Antibody Fv variants against a Bradyrhizobium SnoaL-like protein

The target is a SnoaL-like protein from Bradyrhizobium: MRTLISSASHTAIIALTALVSAAFAQAAGGRGSLVDARAIVAAELAGEKALGPCRIDGEAWMTYPVPADLARKYLGRRTGASPAPPPASPRATIDPRGARPEIFCSNAEHRGRRDAAITALGPGERTTQISLGYTFPAFDAAGRTAIVIVEHDVGTWRREDDGSRVRTSGEMFGAAHVYKKRGRRWTLVADDEVYSGLY

The starting Fv, with heavy chain (HC) and light chain (LC) each numbered sequentially: VH: EVQLVQSGAEVKKPGSSVKVSCKASGYTDTIDAVSWVRQAPGQGLEWMGEIDLYDDTTYYAQKFQGRVTITADESTSTAYMELSSLRSEDTAVYYCARGRKSLKAFEYWGQGTLVTVSS VL: NFMLTQPHSVSESPGKTVTISCTRSSGSIRNYSFQWYQQRPGSAPTTVIYRFVIRSSGVPDRFSGSIDSSSNSASLTISGLKTEDEADYYCQSNEGSSSNAVFGGGTKLTVL

Here is the predicted structure of the unmutated complex.
């Protein structure tokens, strides 16, 4: 599973139409609405500085569980949280009107674009590739606090003197973005580390 | 864009206290931690402590434990650092710095406040 | 407790490449958060690189970060050196899982 976050400021995020239906699949056990989930994910895009072309998997949600200590701290849960993602894709949830179609691609498209960028390297050149991941929001019992796990997967490749292309560094790190509902809007209120590592 | 504006320079006597303020402009509320970093003349950067804006939890470097107090006032978007029992070696520029807790990095810096401790 | 060790100074000519190292005294450097800051004379520091390799917004591509796990060090590399790159550079990492930050001693870059 692979996703990306960009520091780019191009964040013309389409406001979700506030449609609420009891028939929608519920990732938060019925306490958070799909309207709330769409608003939170839209806020993720608006605040994402690493946003760029083909950086988000438009077809699959990241499924990383919220760690138990963070679920306890922010959601009041005794154990971790693994909300089932809705049937709707990340693209359909995040950008339902297609305002920013360029930021999404499949994992296969992302790999293809990465491989092309590596192949195009001139002597001594390097390229940095970023993949962003989002989980579907996990809500507290009241539906007023939510966590999204956000992953950065960052790799750097270089063309060697002998023409080979090698990865010179790789880092994957994840953060918990905690939102609180204030009126009809969701505001980012905390940003805690979940994991980091070199590969 | 976030800007951090600190209070003005101060001249203090040994044994006294100083309280430096750091006011944020722009919309960044509880997602950050605010740290205080000092720099003596001609010297490097030294982290003093921080406050988590979500729950006001504070952390202090061992060297300053017992002398430094860091607070925040959410209503004014202002953080404060108070250093007591001042000595001449506390003469430094004091910076506030702010950043996302997940990065453990200092993304925004105040302009610095010179505190001079002399008799 | 740990220390971050940097060279006291480095110098190089405009257009050339310089590398500034930062070595962690204990704990595997790759397991902790790591940043590079630039401080021009009379100014507050600014972030150049975070998480070893990610450039901050507005930082030119000629700035890059890297890690060398075998020497327990990280490096800041500046290619196409310009006179405006003349500054002090600090590395920073954290102590264990705590929020406690530690800075390197700083490296003065002179562009001759």
């Amino acid at each position: 599973m692979r996703t990306l976050i960009s520091s780019a400021s191009h964040t013309a995020i389409i406001a979700l139409t506030a449609l609420v239906s009891a028939a929608f699949a519920q990732a938060a056990g019925g306490r958070g609405s799909l309207v709330d989930a769409r608003a939170i994910v839209a806020a993720e895009l608006a605040g994402e500085k690493a946003l760029g072309p083909c950086r988000i998997d438009g077809e699959a949600w990241m499924t990383y569980p919220v760690p138990a200590d963070l679920a306890r701290k922010y959601l009041g849960r005794r154990t971790g949280a693994s909300p089932a993602p809705p049937p709707a894709s990340p693209r359909a949830t995040i950008d339902p009107r297609g305002a920013r179609p360029e930021i999404f691609c499949s994992n296969a498209e992302h790999r293809g674009r990465r491989d092309a960028a590596i192949t195009a390297l001139g002597p001594g050149e390097r390229t940095t590739q970023i993949s962003l991941g989002y989980t579907f929001p996990a809500f507290d019992a009241a539906g007023r606090t939510a966590i999204v796990i956000v992953e950065h997967d960052v790799g750097t490749w270089r063309r060697e003197d002998d023409g080979s292309r090698v990865r010179t560094s790789g880092e994957m790190f994840g953060a918990a973005h905690v939102y609180k509902k204030r009126g009809r809007r969701w505001t980012l209120v905390a940003d805690d580390e979940v994991y980091s590592g070199l590969y | 864009e976030v800007q951090l504006v600190q209070s003005g320079a101060e001249v203090k006597k040994p044994g006294s206290s100083v309280k430096v303020s750091c006011k944020a402009s722009g919309y960044t509320d509880t997602i950050d931690a605010v740290s205080w970093v000092r720099q003596a003349p001609g010297q490097g950067l030294e982290w003093m402590g921080e406050i988590d804006l979500y729950d006001d939890t504070t952390y202090y470097a061992q060297k300053f434990q017992g002398r430094v107090t860091i607070t925040a006032d959410e209503s004014t978007s202002t953080a404060y650092m108070e250093l007591s029992s001042l000595r001449s070696e506390d003469t430094a520029v004091y910076y506030c710095a702010r950043g996302r807790k997940s990065l453990k990095a200092f993304e925004y810096w105040g302009q610095g406040t010179l505190v001079t401790v002399s008799s | 407790n740990f220390m971050l060790t940097q060279p006291h100074s480095v110098s190089e000519s405009p257009g050339k490449t310089v590398t500034i190292s930062c070595t962690r005294s204990s704990g595997s450097i790759r397991n902790y958060s790591f940043q590079w800051y630039q401080q021009r004379p009379g100014s507050a520091p600014t972030t150049v690189i975070y998480r070893f390799v990610i450039r901050s917004s507005g930082v030119p591509d000629r700035f890059s970060g890297s890690i060398d796990s075998s020497s327990n060090s990280a490096s800041l590399t500046i290619s196409g050196l310009k006179t405006e790159d003349e500054a002090d550079y600090y590395c920073q990492s954290n102590e264990g899982s705590s929020s406690n930050a530690v800075f390197g001693g700083g490296t003065k870059l002179t562009v001759l």

Every structure and binding effect described here is a computational prediction, not a measurement.

1. What happens with LC R to I at position 51 and I to M at position 54? LC R51 forms a salt bridge with target E171, hydrogen-bonds to S196 and rests on F173, while LC I54 lies against target V154 and F173. Prediction: The variant ranks lower, so the start remains the working design. No reliable pose emerges. Losing the charge pair is a plausible cause, though the substitutions cannot be judged separately.

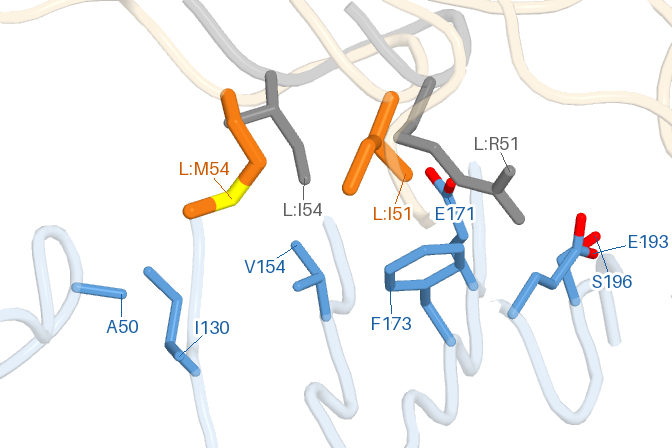
LC R to I at position 51 and I to M at position 54 near target V154, E171 and F173, with old side chains gray, new ones orange and target residues blue. Each close-up shows one of several predicted models, with close polar atoms joined by dashes; the text follows the consensus of the predictions, so the two can differ.

2. What about HC I to V at position 31 with Y to I at position 54? HC I31 covers target strand residues L188, V189 and A190, with a backbone hydrogen bond to V189. HC Y54 meets target Y74, V189 and A190. Prediction: The pair is predicted to be harmful and is dropped. The binder's placement is uncertain, but two smaller side chains may leave this hydrophobic patch poorly covered.

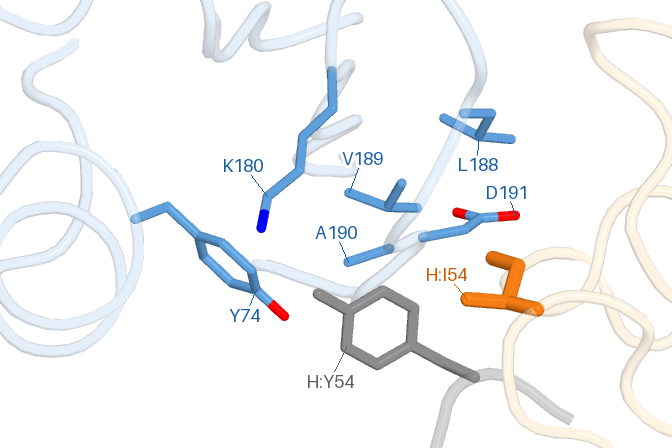
HC Y to I at position 54, near target Y74, V189 and A190.

3. How does HC S to N at position 102 fare? The serine nestles against target A175, D191 and D192, hydrogen-bonding to D191 through both backbone and side chain. Prediction: The modelled interaction gets weaker, and serine stays. There is no dependable structure to inspect, but asparagine may be too bulky this close to the target's strands.

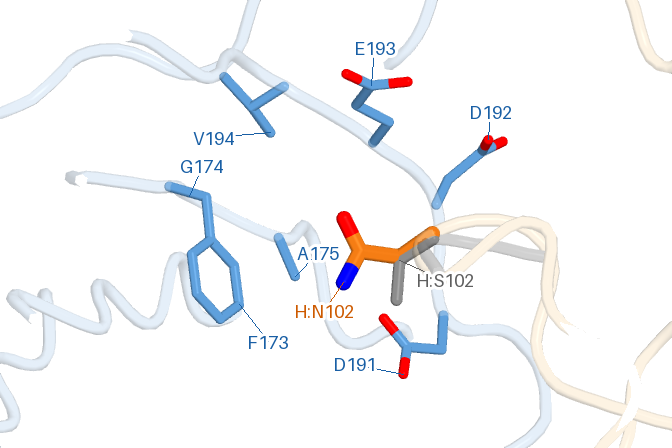
HC S to N at position 102, among target A175, D191 and D192.

4. What follows from HC T to E at position 30, HC Y to L at position 54 and LC R to L at position 51? The threonine hydrogen-bonds to the backbone of target V189, the tyrosine leans on Y74, and the arginine pairs with E171. Prediction: This combination ranks lower and is set aside. Its contacts cannot be assigned confidently. Leucine cannot pair with target E171, which is one of several possible costs.

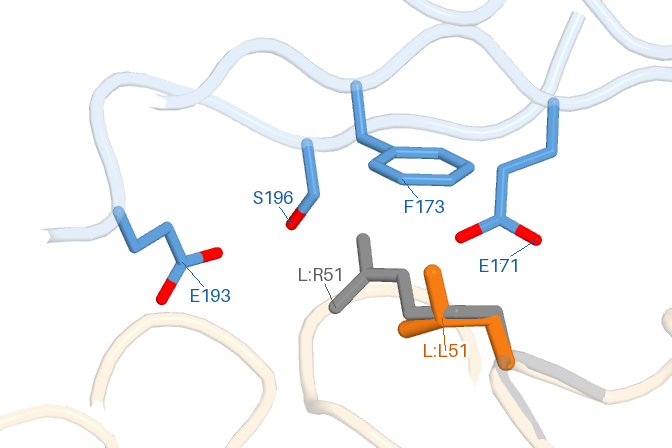
LC R to L at position 51, overlaid on the working design's pose near target E171, F173 and S196.

5. What if HC I to W at position 31 accompanies LC R to T at position 51? The isoleucine lies along target L188 to A190, and the arginine contacts E171, F173 and S196. Prediction: The modelled interaction weakens, leaving the working design unchanged. With no settled pose, crowding by tryptophan and loss of the positive charge both remain conjectures.

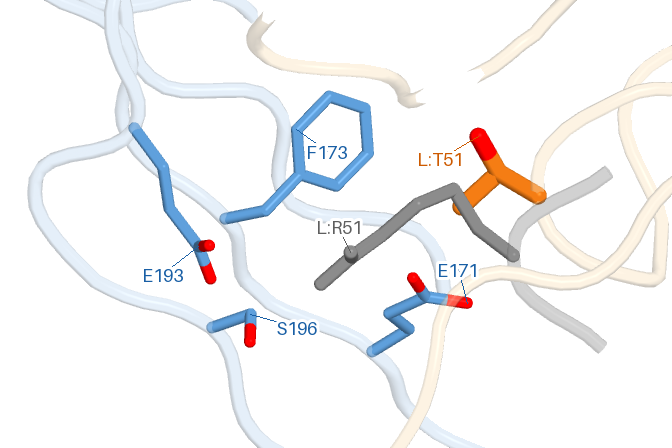
LC R to T at position 51, facing target E171, F173 and S196.

6. What does LC F to Y at position 52 do? This CDR-L2 phenylalanine only grazes target E171. Prediction: The variant ranks far higher and becomes the working design. Tyrosine settles against target E171 and L198, although HC S102 loses its backbone hydrogen bond and packing with target D191. The added hydroxyl may suit a site bordered by both charged and nonpolar groups.

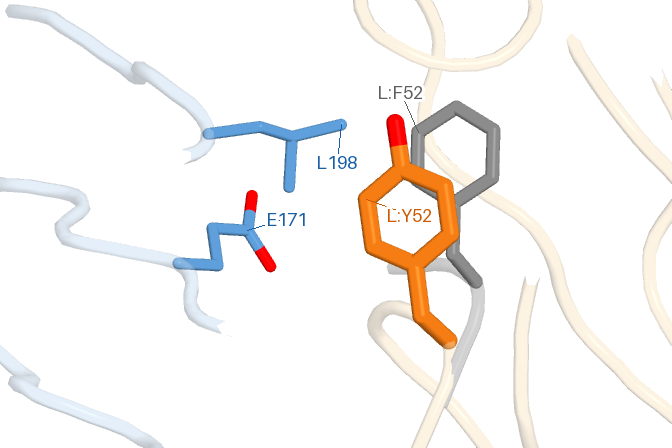
LC F to Y at position 52, beside target E171 and L198.

7. How do HC S to K at position 102 and LC Y to E at position 50 combine? The serine touches target A175 and hydrogen-bonds to D191, while the framework tyrosine has no consistent target contact. Prediction: They are predicted to be very harmful, and neither is kept. No trustworthy pose is found. Lysine, like asparagine, may not fit the serine's space, though the framework substitution could also contribute.

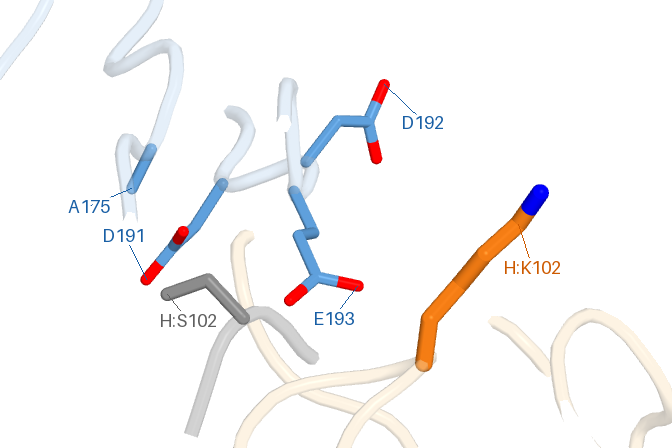
HC S to K at position 102, overlaid on the working design's pose near target A175, D191 and D192.

8. What is the effect of LC Y to S at position 52? The tyrosine rests against target E171 and L198. Prediction: Serine ranks lower, so tyrosine stays. The short side chain only brushes target E171 and no longer reaches L198, suggesting that a hydroxyl needs the ring beneath it to be useful here.

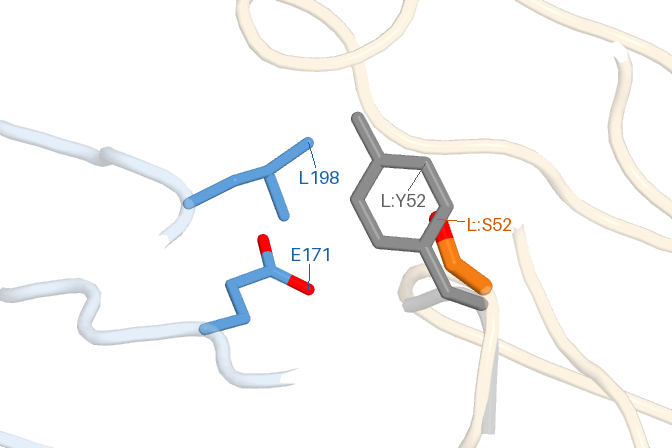
LC Y to S at position 52, with target E171 and L198.

9. What comes of HC I to V at position 31 with R to Y at position 100? The isoleucine contacts target L188, V189 and A190, and the CDR-H3 arginine forms a salt bridge with D191. Prediction: The pair is predicted to be helpful and enters the working design. Valine keeps the same neighbours, while tyrosine lies against target L188 and D191. HC S102 gains a backbone hydrogen bond to target D191, and HC T30 loses its bond to target V189. Added nonpolar contact may outweigh the lost salt bridge, but neither substitution is tested alone.

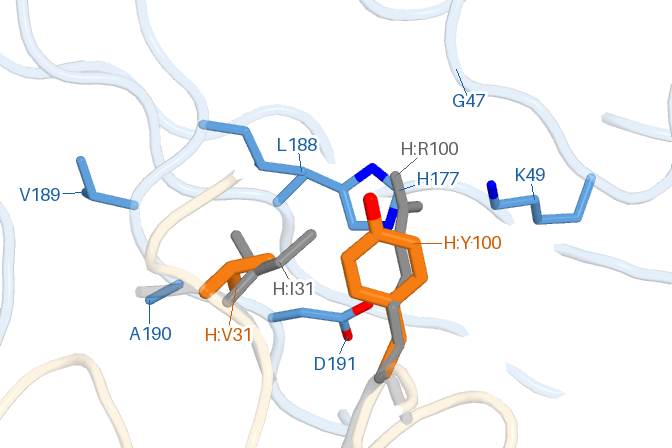
HC I to V at position 31 and R to Y at position 100, along target L188 to D191.

10. What about HC Y to F at position 100 with L to Y at position 103? The tyrosine sits on target L188 and D191, and the leucine skims K49 and F173. Prediction: The modelled interaction gets much weaker, and both are discarded. HC F100 makes only glancing contacts, although HC Y103 now meets target F173 and HC T30 meets target L188. The lost hydroxyl may have helped seat the ring, or the bulkier HC Y103 may shift the loop.

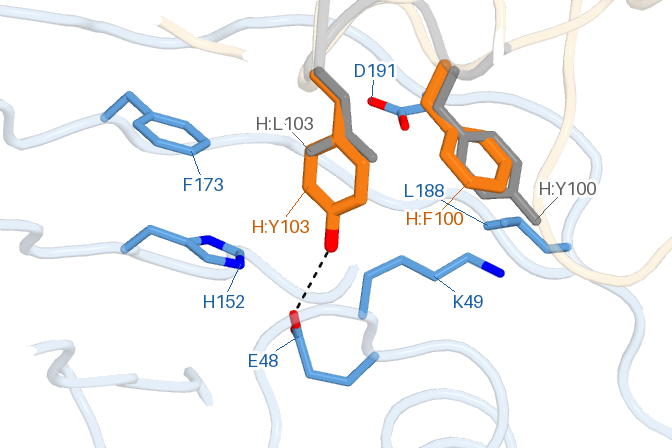
HC Y to F at position 100 and L to Y at position 103, near target K49, F173, L188 and D191.

11. How does the design respond to HC T to I at position 30, LC R to K at position 51 and LC V to Y at position 53? The arginine bridges target E171 and E193 and lies on F173. The threonine lightly touches target L188 and V189, as the valine does T128, V154, T156 and S169. Prediction: It ranks far lower, and the working design stands. The pose is unresolved. Lysine keeps the charge but may not span both glutamates, and either of the other substitutions could add crowding.

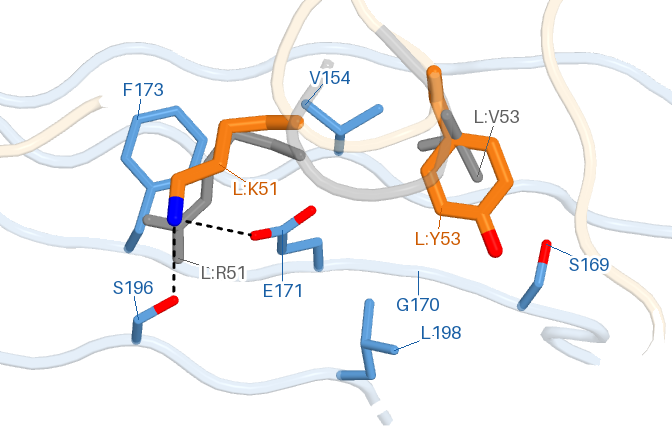
LC R to K at position 51 and V to Y at position 53, near target V154, S169, E171 and F173.

12. What happens with HC V to I at position 31, D to T at position 55 and Y to R at position 100? The valine contacts target L188 to A190, the tyrosine contacts L188 and D191, and the aspartate has no regular partner. Prediction: The set is predicted to be harmless, ranking about the same, and is not adopted. Arginine touches target D191, while isoleucine and threonine make only faint contacts. HC D29 gains a salt bridge with target R182, and HC K101 nears the like-charged target K73. Gains and losses may cancel, so the benefit in trial 9 seems to depend on context.

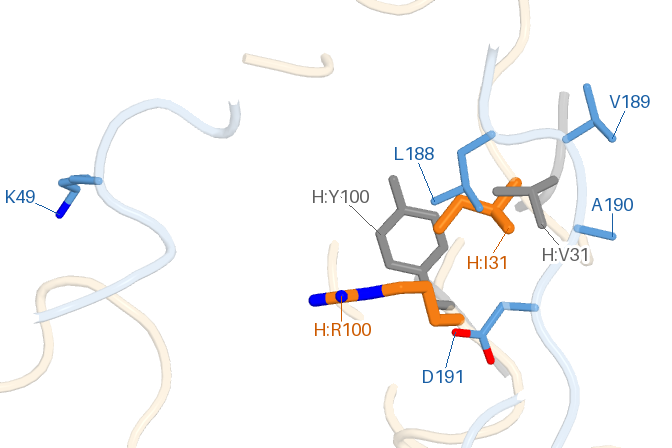
HC Y to R at position 100 and V to I at position 31, beside target L188 to D191.

13. What does HC K to V at position 104 do? The lysine forms a salt bridge with target E193. Prediction: This substitution is predicted to be very harmful, so lysine stays. The binder cannot be placed with confidence. Valine is short and uncharged, which points to the lost salt bridge as the likely cause.

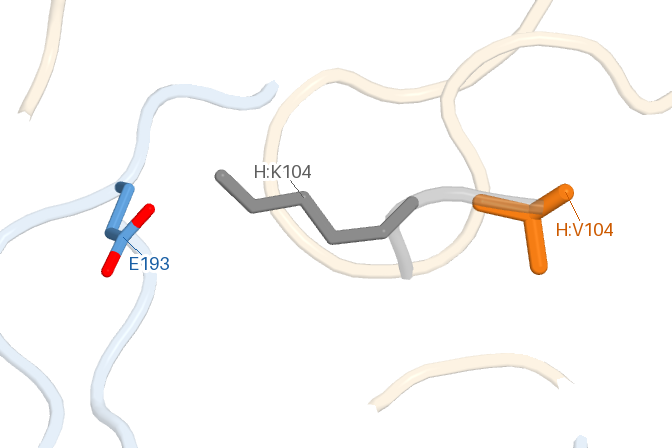
HC K to V at position 104, opposite target E193.

14. What if HC Y to R at position 100, HC K to V at position 104 and LC Y to N at position 52 come together? HC Y100 contacts target L188 and D191, HC K104 pairs with target E193, and LC Y52 contacts target E171 and L198. Prediction: The variant ranks far lower and is dropped. Arginine forms a salt bridge with target D191, but valine finds no partner and asparagine hardly reaches the target. HC S102 and LC R30 also lose hydrogen bonds. Trials 8 and 13 suggest that removing LC Y52 and HC K104 explains much of the decline.

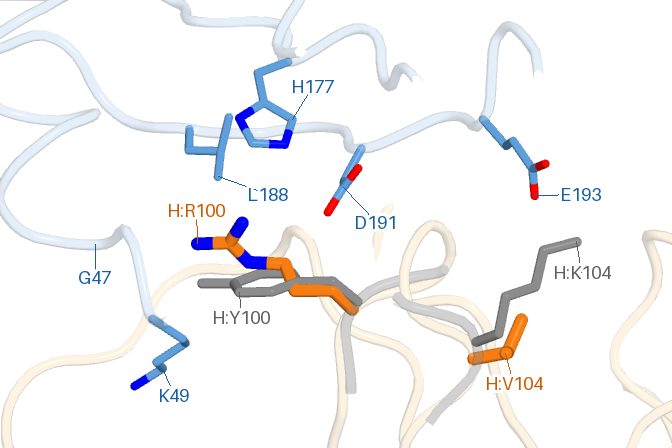
HC Y to R at position 100 and K to V at position 104, near target L188, D191 and E193.

15. How do HC K to R at position 101 and LC R to I at position 30 fare? HC K101 pairs with target D192, while LC R30 lies against target L198 and hydrogen-bonds to its backbone. Prediction: The modelled interaction becomes much weaker, and neither is retained. HC R101 only brushes target D191 and D192, and LC I30 touches target L198 without the hydrogen bond. Either lost polar contact could be responsible.

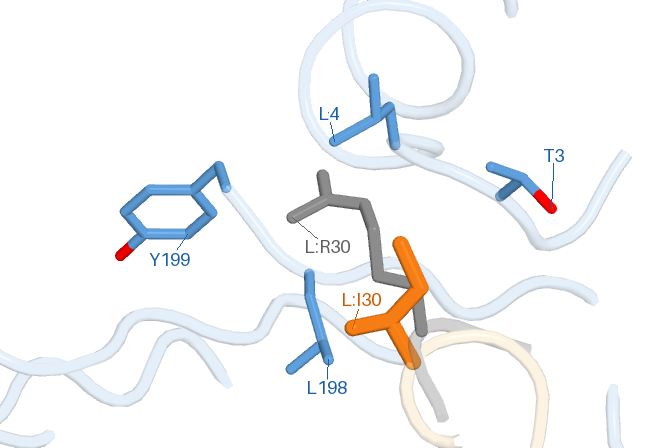
LC R to I at position 30, near target L198 and Y199.

16. What results from HC A to P at position 33, HC L to H at position 103 and LC F to V at position 34? The leucine grazes target K49 and F173, and the other two make no lasting target contact. Prediction: The modelled interaction gets stronger, and all three join the working design. None of the new residues touches the target consistently, and HC E107 and HC Y108 lose contact with target K49. The contacts do not explain the gain.

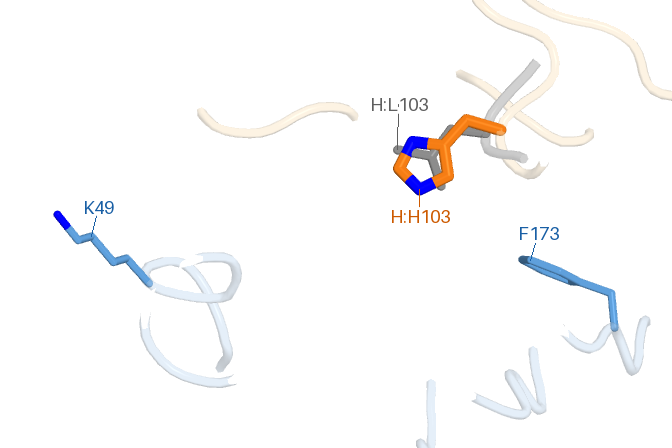
HC L to H at position 103, near target K49 and F173.

17. What about LC R to F at position 30 with Y to H at position 52? Both existing residues rest on target L198, and the tyrosine also meets E171. Prediction: The pair ranks far lower and is not kept. Phenylalanine maintains contact with target L198, but histidine loses it and only skims E171. The smaller ring may fill the site poorly, though losing the arginine could matter too.

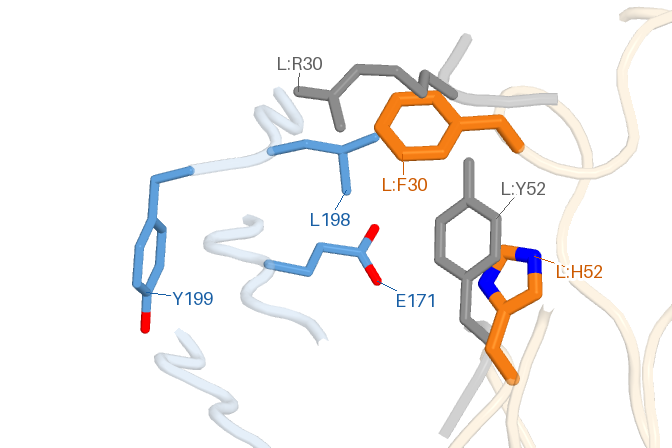
LC R to F at position 30 and Y to H at position 52, beside target E171, L198 and Y199.

The best design overall is that of trial 16, which ranks far higher than the start: VH: EVQLVQSGAEVKKPGSSVKVSCKASGYTDTVDPVSWVRQAPGQGLEWMGEIDLYDDTTYYAQKFQGRVTITADESTSTAYMELSSLRSEDTAVYYCARGYKSHKAFEYWGQGTLVTVSS VL: NFMLTQPHSVSESPGKTVTISCTRSSGSIRNYSVQWYQQRPGSAPTTVIYRYVIRSSGVPDRFSGSIDSSSNSASLTISGLKTEDEADYYCQSNEGSSSNAVFGGGTKLTVL

It carries HC V31, P33, Y100 and H103, together with LC V34 and Y52. Its interface is predicted with moderate confidence.

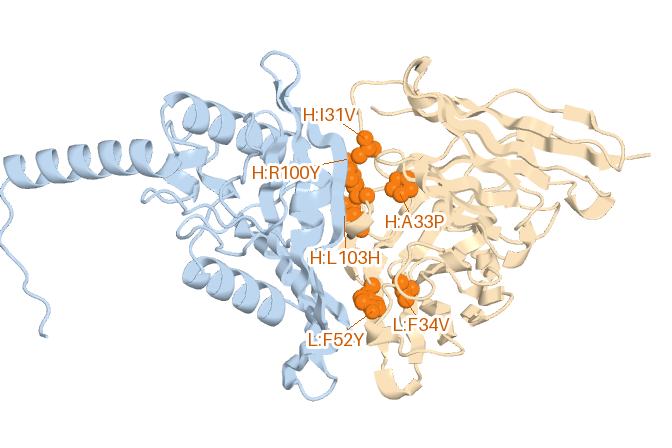
The whole final complex, with the target pale blue, the binder pale orange and side chains that differ from the start as orange spheres.

The predictions favor a binder that meets the target's acidic strand residues with well-placed positive charges: HC K104 at target E193, and LC R51 between target E171 and E193. The lysine has the clearer evidence, since the arginine is only replaced alongside other residues. They also favor tyrosine at LC position 52, against target E171 and L198, and a small hydrogen-bonding serine at HC position 102, beside target A175 and D191.

Around these positions, the favored design covers nonpolar surface, with HC V31 on target A190, HC Y54 on target Y74, HC Y100 on target L188, LC R30 on target L198 and LC I54 on target I130, V154 and F173. HC D29 adds a salt bridge with target R182. The predictions argue against enlarging HC S102, removing the charge of HC K104 or LC R51, or stripping LC Y52 of its ring or hydroxyl. Even swaps between lysine and arginine call for caution, as both appear only in combinations that rank far lower.